Interviewer: The target is a polymerase nucleotidyl transferase domain-containing protein from Hymenobacteraceae: MVTQQTALVRVRQFLDELQQLGIPLRQAILFGSFARNEQHEYSDIDLALVADGFTGAAFIDMKPFIRAVVKHVDIEPHTFSPEQFTNWNPFVQEIKRTGIVIGAWEPKATDNRAIHM

The starting nanobody, numbered sequentially along its chain, is: EVQLVESGGGVVQPGGSLRLSCAASGFTSSEYPMSWVRQAPGKGPEWVSSILGNQGVTLYADSVKGRFTISRDNSKNTLYLQMNSLRPEDTALYYCARDRTFGPFGDYDVSSQGTLVTVSS

Designer: All structures and outcomes here are computed predictions, not measurements, and real binding may differ.

Interviewer: What happens to binding when the nanobody carries F102M?

Designer: Binding is predicted to deteriorate. The binder's F102 rests against target L8, R12 and I102, and its backbone hydrogen-bonds to R12. With methionine, the complex cannot be modelled reliably. A flexible chain may be a poor substitute for a flat ring in this patch between helix and strand.

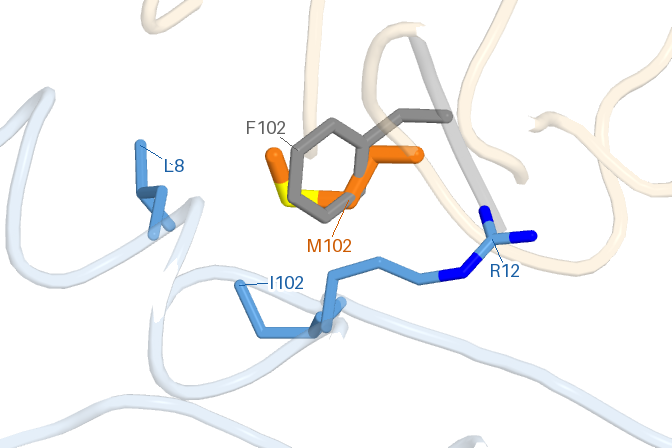
F102M, with the old side chain gray, the new one orange, and target L8, R12 and I102 blue. Here and below, any dashes link polar atoms that lie close in one sampled model; the discussion ignores those that don't recur across predictions.

Interviewer: Does L52F leave binding unchanged?

Designer: No, predicted binding goes down. Binder L52 lies against L8 on a target helix, and the phenylalanine variant has no dependable placement. Both side chains are hydrophobic, so the ring's size or shape is the likely problem.

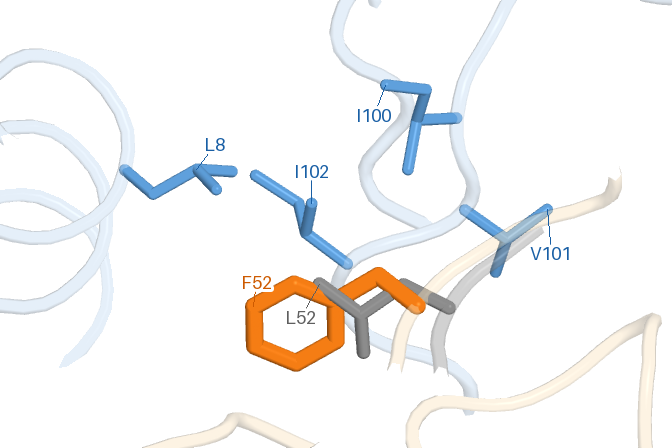
L52F beside target L8, I100, V101 and I102.

Interviewer: Can P33I be regarded as beneficial?

Designer: No, it is expected to be detrimental. Binder P33 sits against I102 on a target strand, while isoleucine leaves the binding geometry uncertain. Proline's compact ring and restrained backbone may both matter.

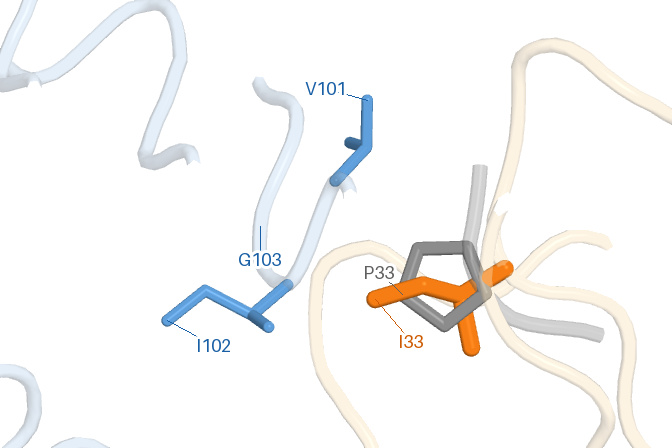
P33I with target V101, I102 and G103.

Interviewer: How does binding respond to Q55L?

Designer: It weakens in the prediction. Binder Q55 hydrogen-bonds to the target backbone at T98 and G99. Leucine's side chain cannot make such bonds, which may be why no convincing complex emerges.

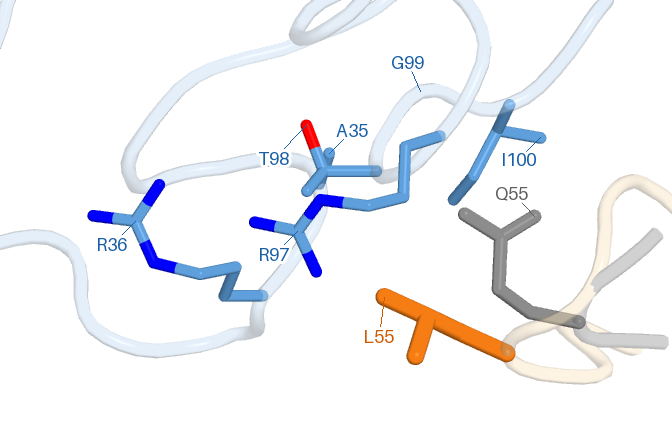
Q55L near target R97, T98, G99 and I100.

Interviewer: Is binding unchanged by F102Y?

Designer: Yes, it is predicted to stay about the same. Tyrosine keeps the packing with target L8 and I102 and the backbone hydrogen bond to R12. It stops packing against R12 but adds a hydrogen bond to the L8 backbone. Elsewhere, binder G53 gains a backbone bond with target V101, and binder Q55 trades its bond to target T98 for one to R97 while leaning on T98. Either ring seems to serve, and the starting design remains the current lead.

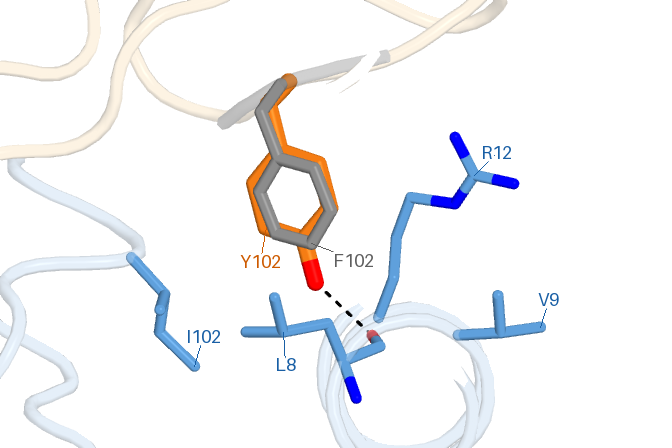
F102Y among target L8, V9, R12 and I102.

Interviewer: Does G53R help engage the target?

Designer: No, modelled binding suffers. Binder G53 only grazes target I100 and V101, and with arginine the nanobody cannot be placed with confidence. There may be little room for a side chain so near that strand.

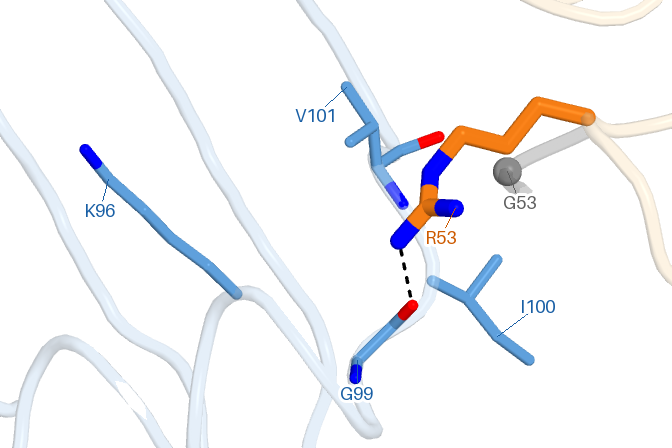
G53R with target K96, G99, I100 and V101.

Interviewer: What happens with L59Y?

Designer: Binding is expected to deteriorate. Binder L59 has only glancing contact with target Q5 and L8, and tyrosine yields no trustworthy arrangement. The larger ring might crowd the helix, though such faint contacts explain little.

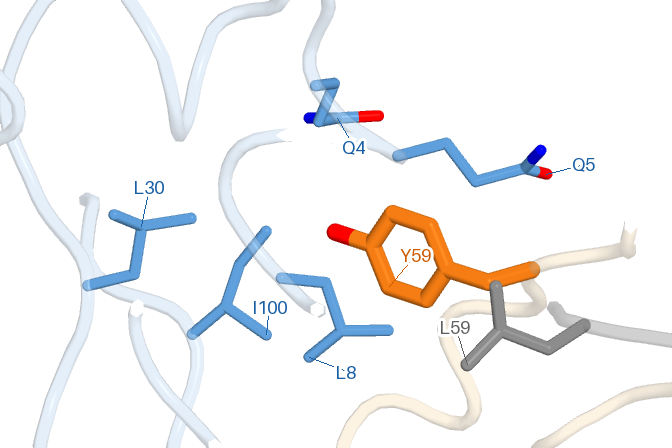
L59Y near target Q4, Q5 and L8.

Interviewer: Does G53K leave binding as it is?

Designer: No, computed binding goes down. Where the binder's glycine brushes target I100 and V101, lysine leaves the complex unresolved. Like arginine, it adds both length and positive charge, so these variants cannot separate the two effects.

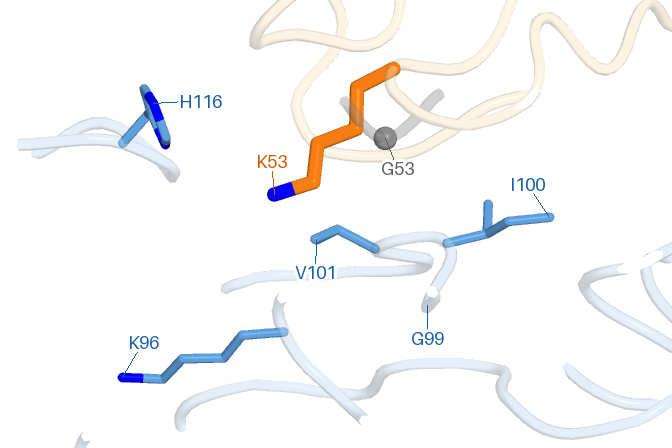
G53K alongside target K96, G99, I100 and V101.

Interviewer: Can F105T be regarded as beneficial?

Designer: Yes, it is predicted to be beneficial. Binder F105 hydrogen-bonds to target R12 through its backbone. Threonine keeps that bond and adds one from its side chain, so a small polar residue appears to suit the arginine's surroundings. This variant becomes the current lead.

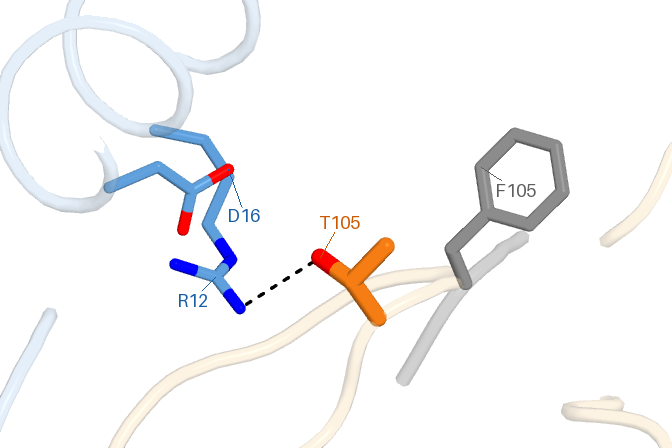
F105T with target R12 and D16.

Interviewer: What happens when that lead carries P33T?

Designer: Predicted binding deteriorates sharply. Proline's fit against target I102 gives way to an uncertain complex. Threonine is smaller and more polar than isoleucine, yet both fare poorly, which suggests a need for proline's particular shape.

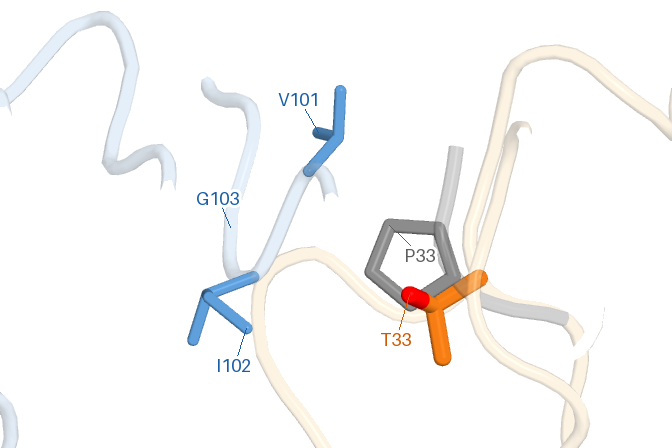
P33T beside target V101, I102 and G103.

Interviewer: Does T105N leave binding unchanged?

Designer: No, predicted binding goes up. Asparagine retains the backbone hydrogen bond to target R12 and loses threonine's side-chain bond, while neighbouring binder P104 gains a backbone bond to R12. The side-chain bond thus looks dispensable, and asparagine may favor a loop shape that presents more backbone to the arginine. The current lead now carries N105.

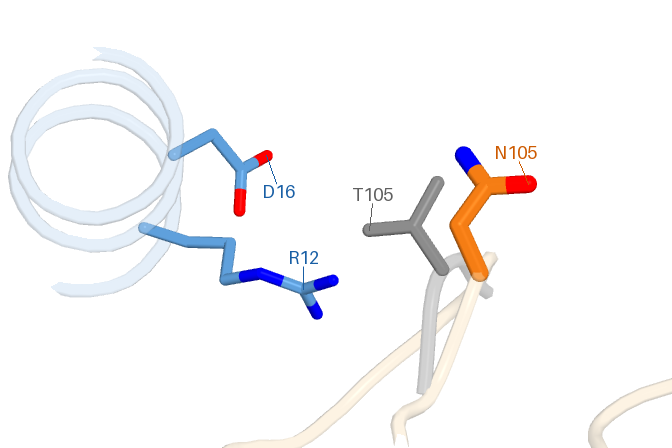
T105N near target R12 and D16.

Interviewer: Is N105Y beneficial for engaging the target?

Designer: No, it is modelled as strongly detrimental. Tyrosine keeps its own backbone bond to target R12, but the one from binder P104 disappears. Both aromatic residues tried here rank below the small polar ones, possibly because a bulky ring changes how the loop sits.

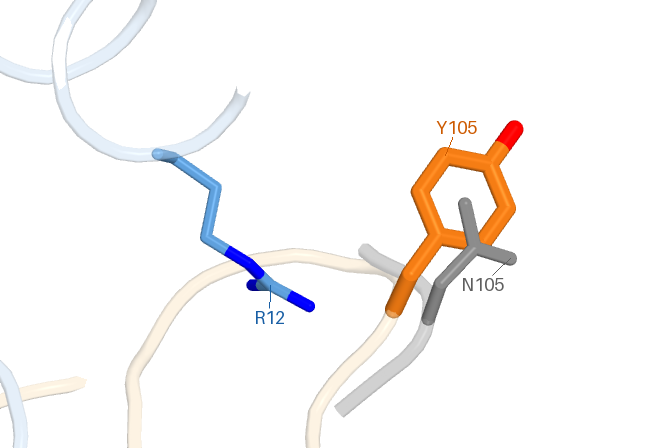
N105Y with target R12.

Interviewer: What does F102P do to binding?

Designer: Binding is expected to fall steeply, and no reliable complex is found. Proline removes the aromatic ring that covers target L8, R12 and I102. It also constrains a stretch of binder backbone that bonds to R12, so both packing and loop shape could suffer.

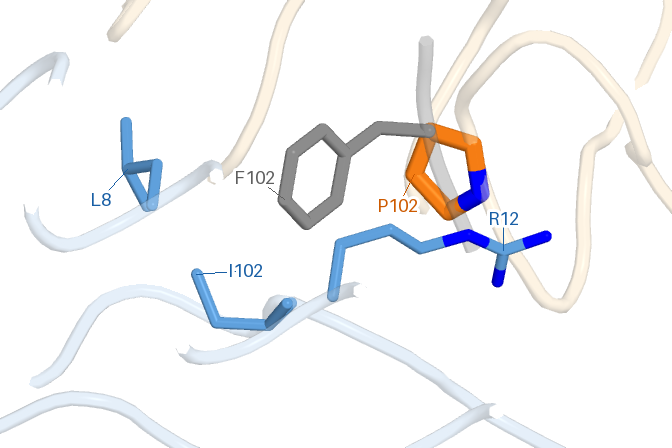
F102P among target L8, R12 and I102.

Interviewer: Does binding stay level with T58Y?

Designer: No, it declines in the prediction. Either residue hydrogen-bonds to target Q5 through its backbone, but with tyrosine, binder Q55 loses its bond to the backbone of target T98. The cost may be indirect, since the local contact does not explain it.

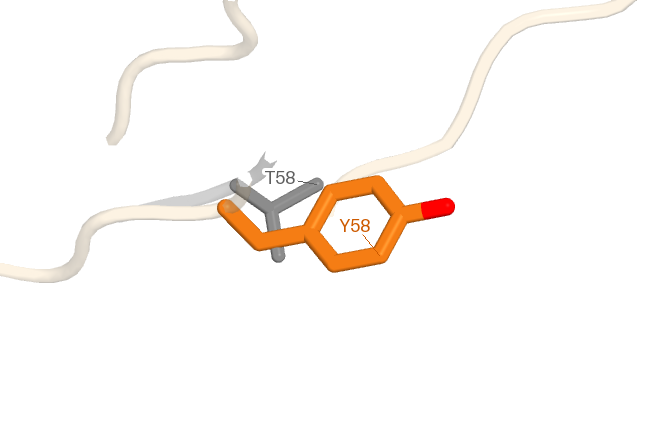
T58Y, with no target residue close enough to draw.

Interviewer: Can S29L be counted as beneficial?

Designer: Yes, computed binding improves, and the mutation joins N105 in the current lead. Neither serine nor leucine touches the target consistently, but contacts shift elsewhere. Binder L52 gains packing against target I100, binder G53 pairs backbone to backbone with target V101, and binder N54 bonds to the backbone of target K96. In exchange, binder Q55 and T58 lose their hydrogen bonds to target T98 and Q5, respectively, and binder V57 comes off target Q4. Leucine may reseat the loops against the strand, though the contacts do not show how.

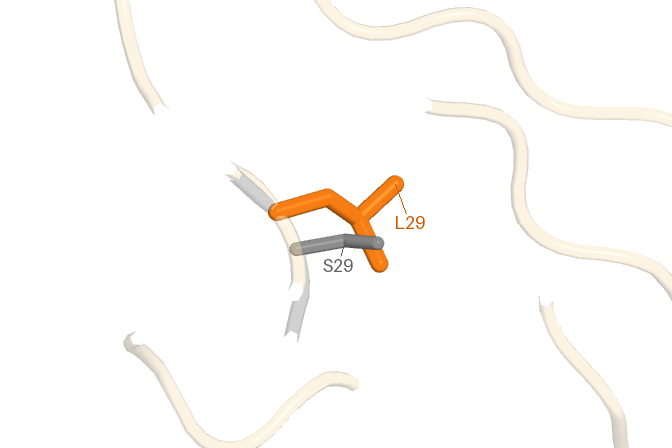
S29L, with no target residue within drawing range.

Interviewer: What happens when P33I is made in this lead?

Designer: Binding is predicted to deteriorate greatly. Here proline nestles against target V101 and I102, whereas isoleucine keeps only I102. Binder Y32 loses its packing with target A104 and its hydrogen bond to E106, and binder G53 loses its backbone pairing with target V101. Binder Q55 regains its bond to target T98, apparently without compensating. Proline seems to help position the contacts on either side of it.

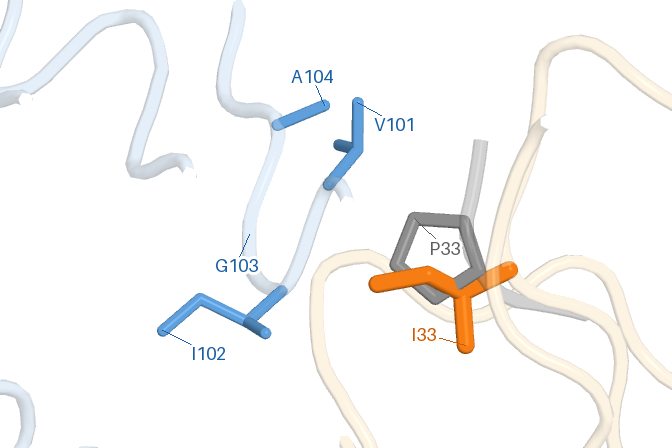
P33I with target V101, I102, G103 and A104.

Interviewer: Does P104A leave binding unchanged?

Designer: No, modelled binding drops a long way. The backbone of binder P104 hydrogen-bonds to target R12, while alanine makes no lasting contact. Alanine has the same backbone carbonyl available, so proline's role is probably to hold it in the proper orientation.

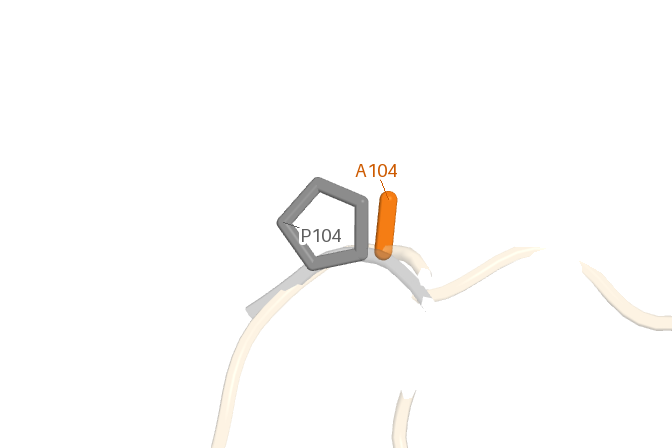
P104A, with no target residue near enough to show.

Interviewer: Is Y32T beneficial?

Designer: No, it is expected to be highly detrimental. Binder Y32 lies against target A104 and hydrogen-bonds to E106, and the threonine variant has no well-defined placement. Threonine also has a hydroxyl, but likely lacks the reach and surface to do both jobs.

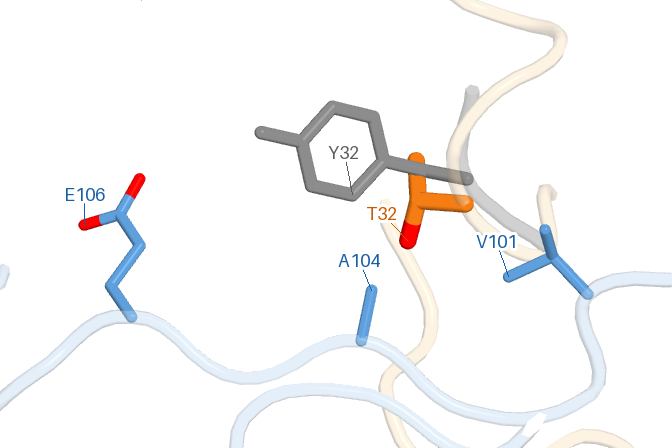
Y32T near target V101, A104 and E106.

Interviewer: What happens when the binder carries G53W?

Designer: Predicted binding deteriorates severely. In the current lead, G53 pairs with the backbone of target V101, and with tryptophan no credible complex emerges. Tryptophan is uncharged, so the problem it shares with arginine and lysine is probably bulk, or the loss of glycine's backbone freedom.

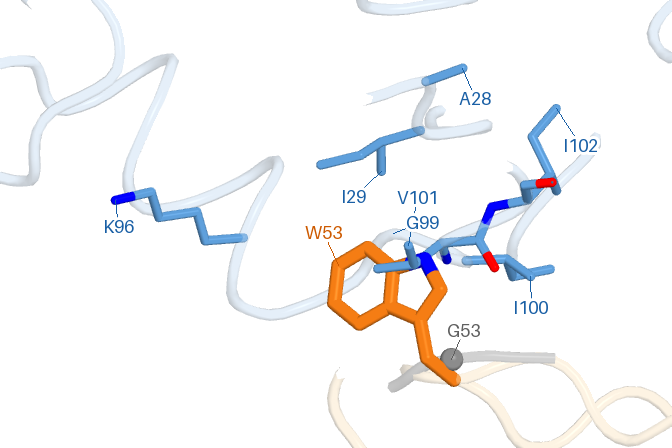
G53W laid onto the current lead's pose, with target K96, G99, I100, V101 and I102.

Interviewer: Which design ranks best overall?

Designer: The one carrying S29L and F105N, the latter reached by way of threonine. It is predicted to bind far better than the start, with a confidently modelled interface. Its sequence is: EVQLVESGGGVVQPGGSLRLSCAASGFTLSEYPMSWVRQAPGKGPEWVSSILGNQGVTLYADSVKGRFTISRDNSKNTLYLQMNSLRPEDTALYYCARDRTFGPNGDYDVSSQGTLVTVSS

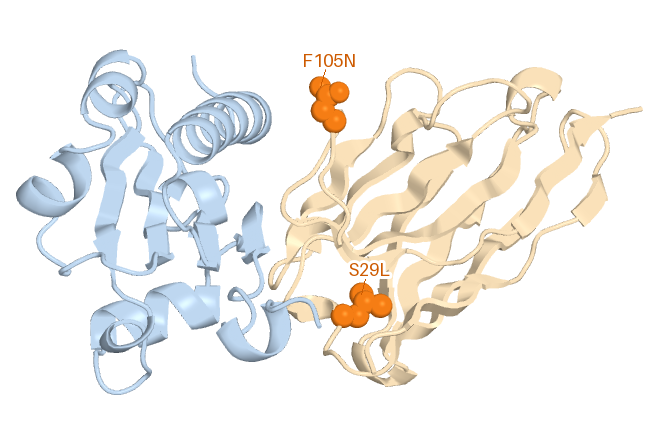
The whole final complex, with the target pale blue, the binder pale orange, and side chains that differ from the start as orange spheres.

Interviewer: What does this target want from a binder?

Designer: The predictions favor a binder that engages two neighbouring features. One is the target's strand from I100 to W105, with the residues on either side. Binder G53 and R100 pair with its backbone at V101 and A104, while binder Y32, P33, L52 and V57 pack along it. The amides of binder N54 and Q55 bond to target backbone just before the strand. The preferred residues are tyrosine at 32, proline at 33, leucine at 52, glycine at 53 and a hydrogen-bonding side chain at 55.

The other is the target helix bearing L8 and R12. Binder T101, F102, P104 and N105 all hydrogen-bond to R12, mostly through backbone. Here the predictions favor phenylalanine or tyrosine at 102, proline at 104, and a small polar residue at 105, with asparagine the best of those tried. Away from direct contact, they prefer leucine to serine at binder position 29.

They disfavor large side chains at binder position 53, aromatic replacements at 52, 58, 59 and 105, and giving up the prolines at 33 and 104, the aromatic rings at 32 and 102, or the amide at 55.